# A nanobody against the streptococcal Veg protein

The target was the Veg protein from Streptococcus.

Target sequence: MSDAFSDVAKMKEIKEGIRTHEGHIVELTLENGRKREKNKQGRIIEVYQSLFIVEFEDPNNTYVESYTYSDILTEKILIHYLD

Starting nanobody, numbered sequentially along the chain: QVQLVESGGGLVQAGGSLRLSCTASGYASSINRFAWYRQAPGKERELVAAISREGRATYADSVKGRFTISRDNTKNTVSLQMDSLKPEDTAVYYCNAIIVDFPRPPVDSFWGQGTQVTVSS

This is the structural model for those sequences.
Amino acid sequence: MSDAFSDVAKMKEIKEGIRTHEGHIVELTLENGRKREKNKQGRIIEVYQSLFIVEFEDPNNTYVESYTYSDILTEKILIHYLD
Amino acid sequence: QVQLVESGGGLVQAGGSLRLSCTASGYASSINRFAWYRQAPGKERELVAAISREGRATYADSVKGRFTISRDNTKNTVSLQMDSLKPEDTAVYYCNAIIVDFPRPPVDSFWGQGTQVTVSS
């Protein structure tokens, strides 16, 4: 169950999830020194083979961040699709 | 250092058309994504249309069928054809460009100064 085949299946699921949600709103929880309070919402605006890009809104600022699919697999980030 | 210069805004009567243009200078490679955003007074900025390097376009529901986004990769220019304009389309329109330096680069986002579009009833 939790072996090399499981990780391959999880990565396929992650990539397909991101690909099918291009243009959609997601919530990201980031692993850092204050991880639980770092939930932020953004829109997946570009999806590439090795990375995807999320656009975020702060008051008076719109910015982008790139993430890899490995960041999701290793739970460096947690993603929830909101729409 | 990328600079975005918008043009084509102005005053137009409802039902009319305008074409916005935006040229990116200071960067030799194609821009990964161009987009148009708009912001009306007292409202939040909203995405109007976006176009990928490969030409795949997306639109806000409120403008589908009336607006067409296009790009010229050799000139790094993005355009927004706005037909059947309505008073609710009145806003400042902003050009946005994204550059990605693969495989895991910093991602850069650049904004134009904005161009006013006013649609009179």

All structures and binding outcomes here were computed predictions, not measurements.

## CDR1 and the target's E46

The first mutant combined N32R and R33W in the binder's CDR1. N32 had grazed the target's Y48, while R33 lay against I45 and E46, forming a salt bridge with the latter. The pair was expected to hurt binding badly, and no reliable pose emerged. Removing a positive charge beside a glutamate was a plausible cause, though the bulkier residue at 32 could also have contributed.

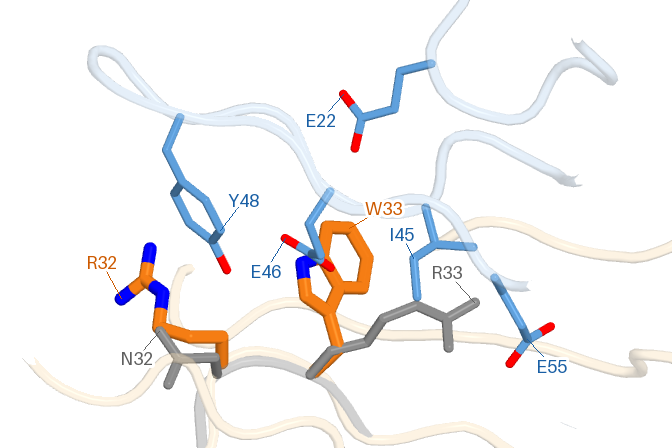
R33W and N32R laid onto the earlier pose near the target's I45, E46 and Y48, with old side chains gray, new ones orange and target residues blue. These views use one predicted model apiece and draw its polar contacts as dashes; the text goes by what most predictions agree on, which may be fewer bonds.

## CDR3 and its neighbouring loops

Next came I98L and P105H in CDR3. I98 had only brushed the target's I45, I53 and V64, and P105 had similarly skimmed L51 and S66. This mutant was expected to help, and became the incumbent. L98 settled against the target's E46, I53 and V64, while H105 rested on L51 and made a backbone hydrogen bond to S66. The binder's N32 gained a hydrogen bond to Y48, and V107 and S109 added strand contacts, although R33 lost its salt bridge and V100 left L51. Closer packing probably explained the gain, but neither mutation could be credited alone.

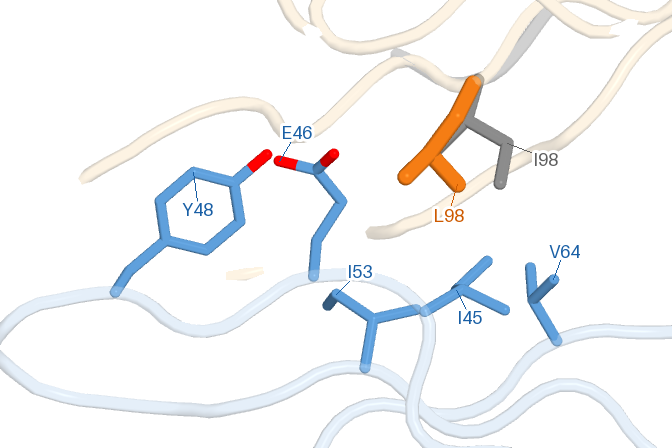
I98L beside the target's I45, E46, I53 and V64.

A28S in CDR1 and I99T in CDR3 replaced residues with no persistent target contact. Together they were expected to hurt. Neither new side chain engaged the target, but the binder's V100 lost a contact it had been making with I53. A more polar neighbour might have shifted that stretch of CDR3, though the contacts gave little to go on.

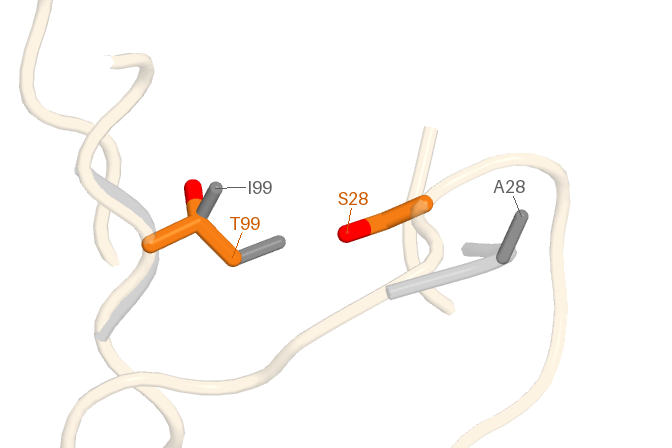
A28S and I99T, with the old binder laid onto the new pose and no target residue close enough to draw.

F102N and S109G altered two CDR3 residues that lay on the target, F102 against Y48 and L51, and S109 against V64. The mutant was expected to hurt severely, and could not be placed with confidence. Both mutations removed packing surface, and asparagine was likely a poor substitute for an aromatic ring on that hydrophobic patch.

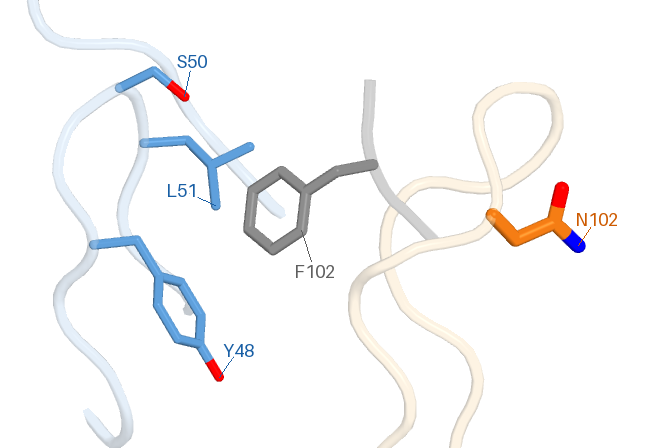
F102N laid onto the earlier pose by the target's Y48, S50 and L51.

S29G removed a CDR1 side chain that had no lasting contact with the target. Predicted binding hardly moved, and the incumbent stayed. The glycine made no contact either, consistent with a position outside the interface.

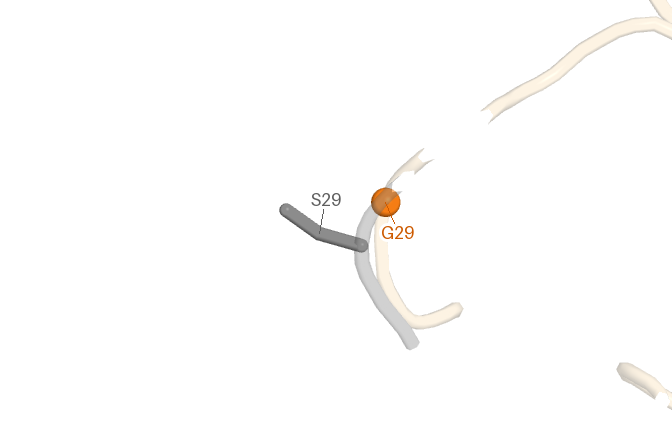
S29G, with no target residue near enough to draw.

In CDR2, A57K put a long, charged side chain where alanine had stood clear of the target. It was expected to make little difference and was not kept. The lysine found no partner, and the binder's N32 lost its hydrogen bond to Y48, suggesting that this bond mattered little.

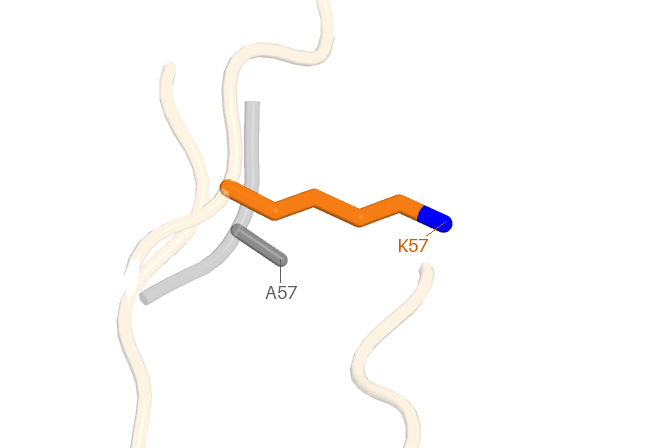
A57K, with no target residue within drawing range.

P106T changed a CDR3 proline that had no steady contact of its own. This was expected to help greatly, and the mutant became the incumbent. T106 only grazed the target's S66, but the binder's R33 regained its salt bridge to E46, V100 returned to L51, and H105 reached T68. In exchange, the N32–Y48, L98–E46 and V100–I53 contacts between binder and target disappeared. Proline restricts the backbone, so replacing it probably let the loop seat better.

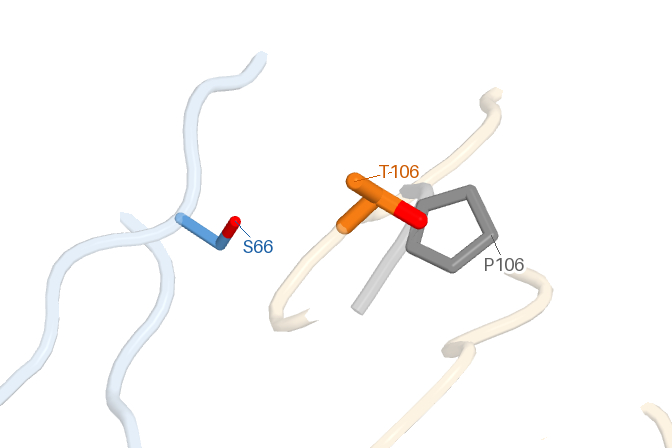
P106T next to the target's S66.

S30N exchanged one small polar CDR1 residue for another, at a position that had not engaged the target. The prediction was essentially unchanged, so the incumbent remained. Asparagine likewise formed no stable contact.

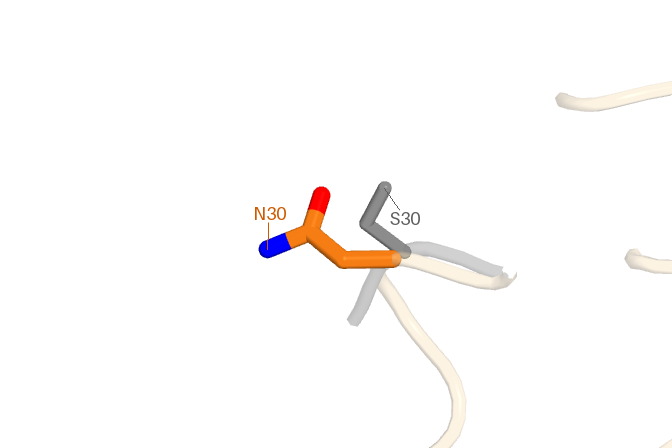
S30N, with no target residue close enough to show.

S29G was then tried on the newer incumbent, where the serine still lay off the interface. It was expected neither to help nor to hurt, and was left out. Glycine again stayed clear of the target.

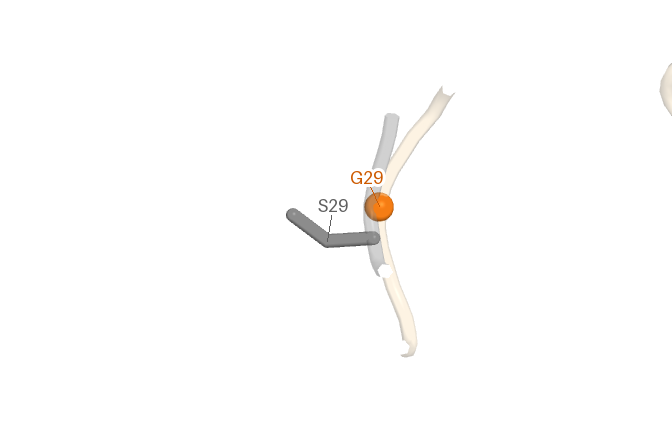
S29G, again without a target residue in range.

## The hydrophobic face around Y48, L51 and I53

F102L and V107I were both hydrophobic swaps in CDR3. F102 had covered the target's Y48 and L51, and V107 had spanned I53, V64, E65 and S66. The pair was expected to hurt considerably. L102 kept the same partners and I107 lost only E65, but the binder's R33 gave up its salt bridge, L98 slid from I53 to E46, and V100 left L51. New contacts from the binder's N32 to Y48 and from its framework L47 to R43 did not compensate. Side-chain shape seemed to matter as well as hydrophobicity, though either mutation could have caused the shift.

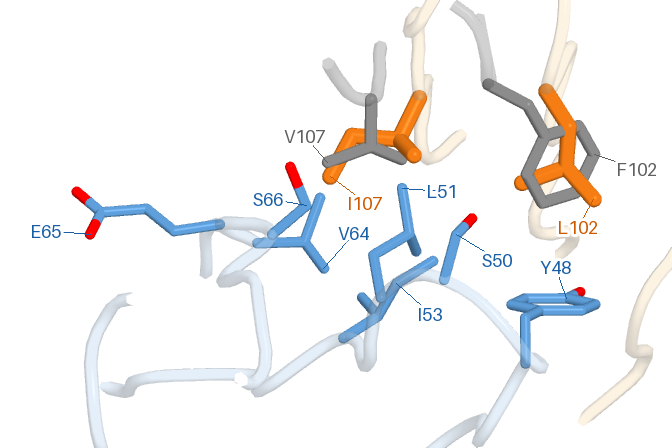
V107I and F102L against the target's Y48, L51, I53, V64, E65 and S66.

L98Y and T106F introduced aromatic rings into CDR3, where L98 had rested on the target's I53 and V64 and T106 had brushed S66. They were expected to do major harm, and the model found no dependable pose. One or both rings may have been too large for the seated loop.

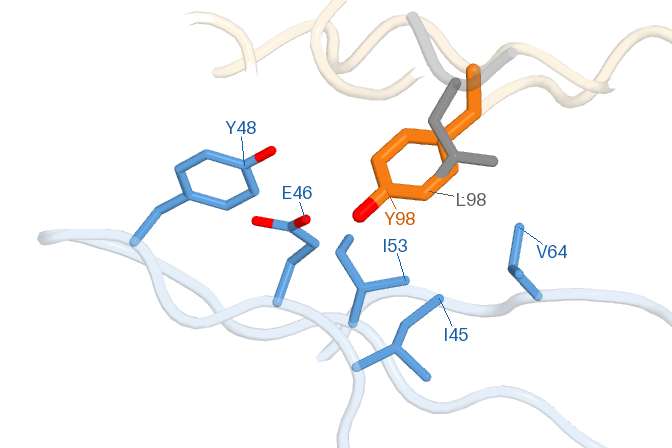
L98Y among the target's I45, E46, Y48, I53 and V64.

A28S and A57K were next combined, at two binder positions that lacked regular target contacts. No real change in binding was expected, and the incumbent stood. Neither new residue engaged the target. This made I99T the likelier culprit in the earlier pairing with A28S, although the background had since changed.

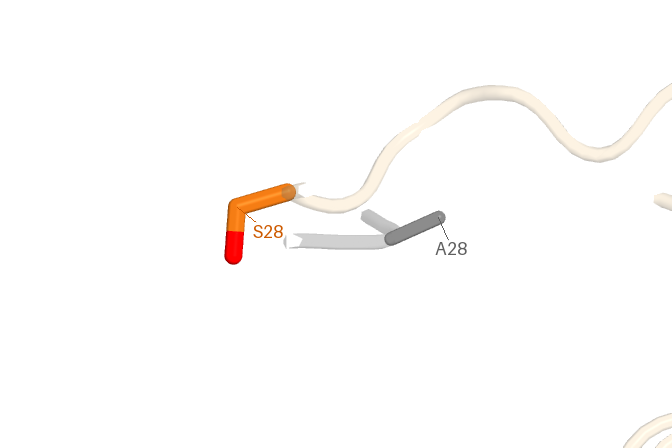
A28S, with no target residue near enough to appear.

R33P and F102Y changed the binder's salt-bridge partner for E46 and its ring on Y48 and L51. This combination was expected to hurt heavily, leaving no credible pose. Proline removed the charge and constrained the CDR1 backbone, which could have sufficed, so the mutant said little about tyrosine at 102.

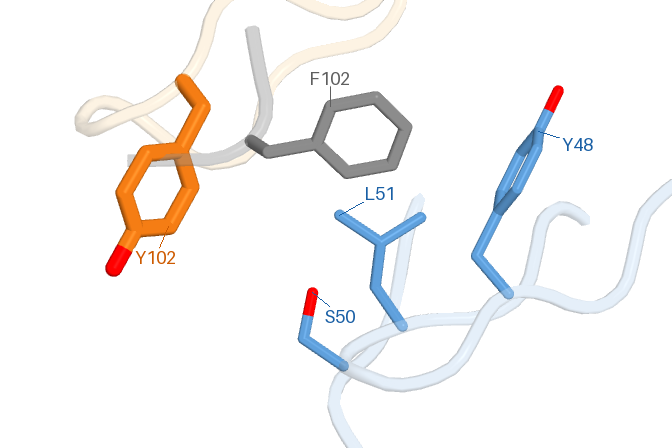
F102Y laid onto the earlier pose beside the target's Y48, S50 and L51.

R53L removed a charge from the binder's CDR2, at a position without sustained target contact. Its expected effect was negligible, and it was not carried forward. The leucine also stayed off the target, so the charge there appeared dispensable.

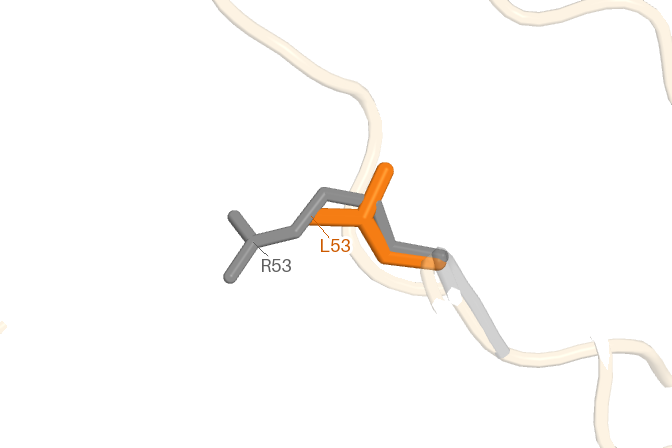
The binder's R53L, with no target residue close enough to draw.

## CDR3 along the target's L51 and V64 to T68

R104I and T106P replaced an arginine with no steady contact and the threonine that skimmed the target's S66. The mutant was expected to hurt substantially. Neither new residue held onto the target. The binder's R33 lost its salt bridge and both V100 and H105 left L51, while L98 picked up I45 and E46 and V100 picked up I53. This largely reversed the rearrangement seen with P106T, pointing to the proline, although R104I was never tested alone.

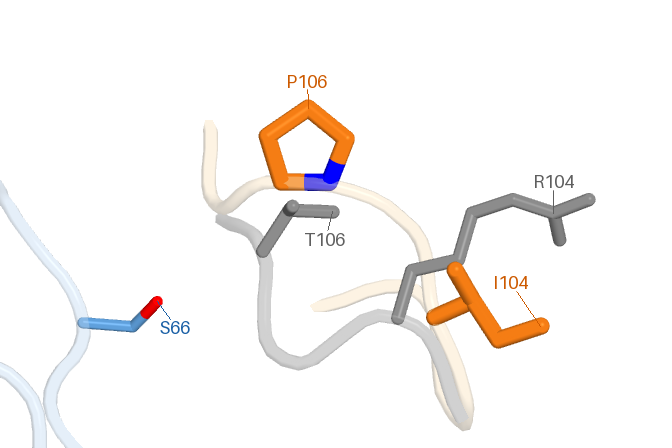
T106P and R104I, with the target's S66.

F102G, by itself, stripped away the binder's ring that covered the target's Y48 and L51. It was expected to hurt. Glycine merely brushed S50 and L51, and the binder's L98 and H105 lost I53 and L51, respectively. The ring therefore seemed both to bury hydrophobic surface and to steady the loop. The penalty was smaller than in the double mutants involving 102, hinting that their other mutations added damage.

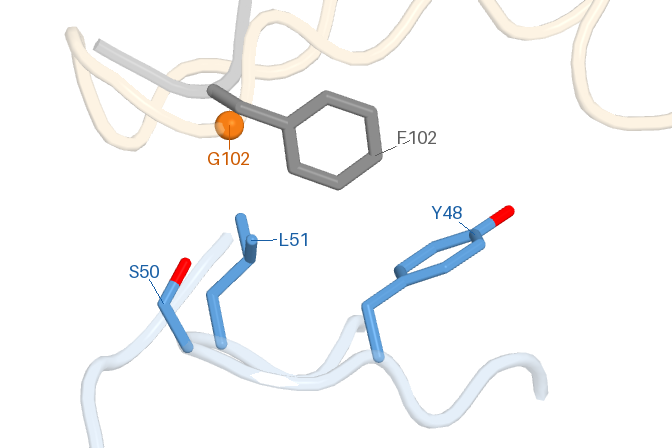
F102G by the target's Y48, S50 and L51.

H105Y was paired with T106P. H105 had lain against the target's L51 and T68 with a backbone hydrogen bond to S66, which T106 touched lightly. A large loss of binding was expected. Neither replacement kept a steady contact, and the binder again lost the R33 salt bridge and V100's contact with L51. Its L98, V100 and S109 gained contacts with E46, I53 and V64, respectively, much as in the earlier proline-containing incumbent. The proline was again suspect, and tyrosine's share could not be separated.

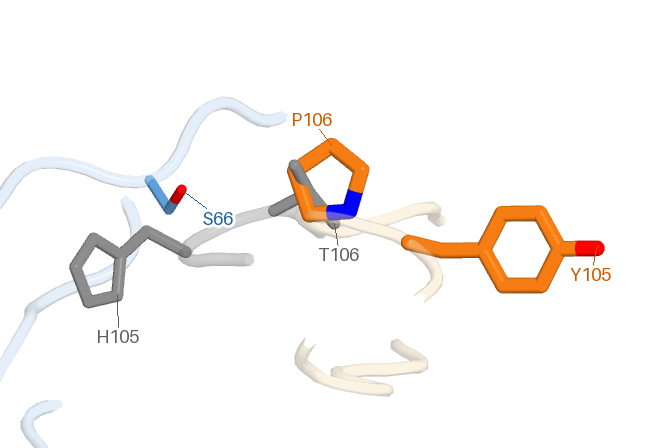
H105Y and T106P near the target's S66, with the old binder laid onto the new pose.

V107R placed a long, charged side chain where the binder's valine had nestled against the target's I53, V64, E65 and S66. Even alone, it was expected to hurt drastically, and no trustworthy pose remained. Despite the nearby E65, the site probably offered neither the room nor the polar surroundings that arginine needs.

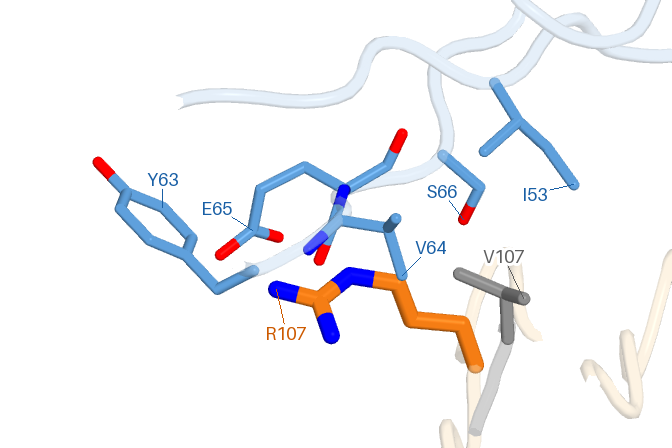
V107R laid onto the earlier pose among the target's I53, Y63, V64, E65 and S66.

## What the Veg surface asked of a binder

The best design carried I98L, P105H and P106T. It had a confidently modelled interface and was predicted to bind far better than the starting nanobody.

Final sequence: QVQLVESGGGLVQAGGSLRLSCTASGYASSINRFAWYRQAPGKERELVAAISREGRATYADSVKGRFTISRDNTKNTVSLQMDSLKPEDTAVYYCNALIVDFPRHTVDSFWGQGTQVTVSS

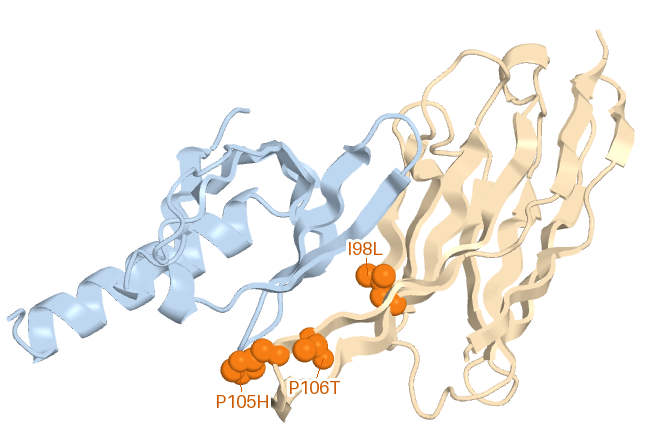
The final complex, with the target pale blue, the binder pale orange and side chains that differ from the start as orange spheres.

The predictions favored a closely fitted, largely hydrophobic CDR3. The binder's L98 and compact V107 covered the target's I53 and V64, while V100 and F102 covered Y48 and L51. H105 lay on L51 and T68 with a backbone hydrogen bond to S66, and threonine at 106 appeared to let the loop settle. Outside CDR3, the binder's R33 paired with the target's E46, and both mutants that replaced it fared badly, though each carried another mutation. The binder's R56 formed a salt bridge with E22, Y37 hydrogen-bonded to E55, and W111 rested on T62, but these three were never varied.

The clearest things to avoid in the binder were arginine at 107, proline at 106 and removing the side chain at 102. Paired mutations also cautioned against aromatic rings at 98 and 106, and against even conservative swaps at 102 and 107. The substitutions tried at binder positions 28, 29, 30, 53 and 57 offered no predicted gain.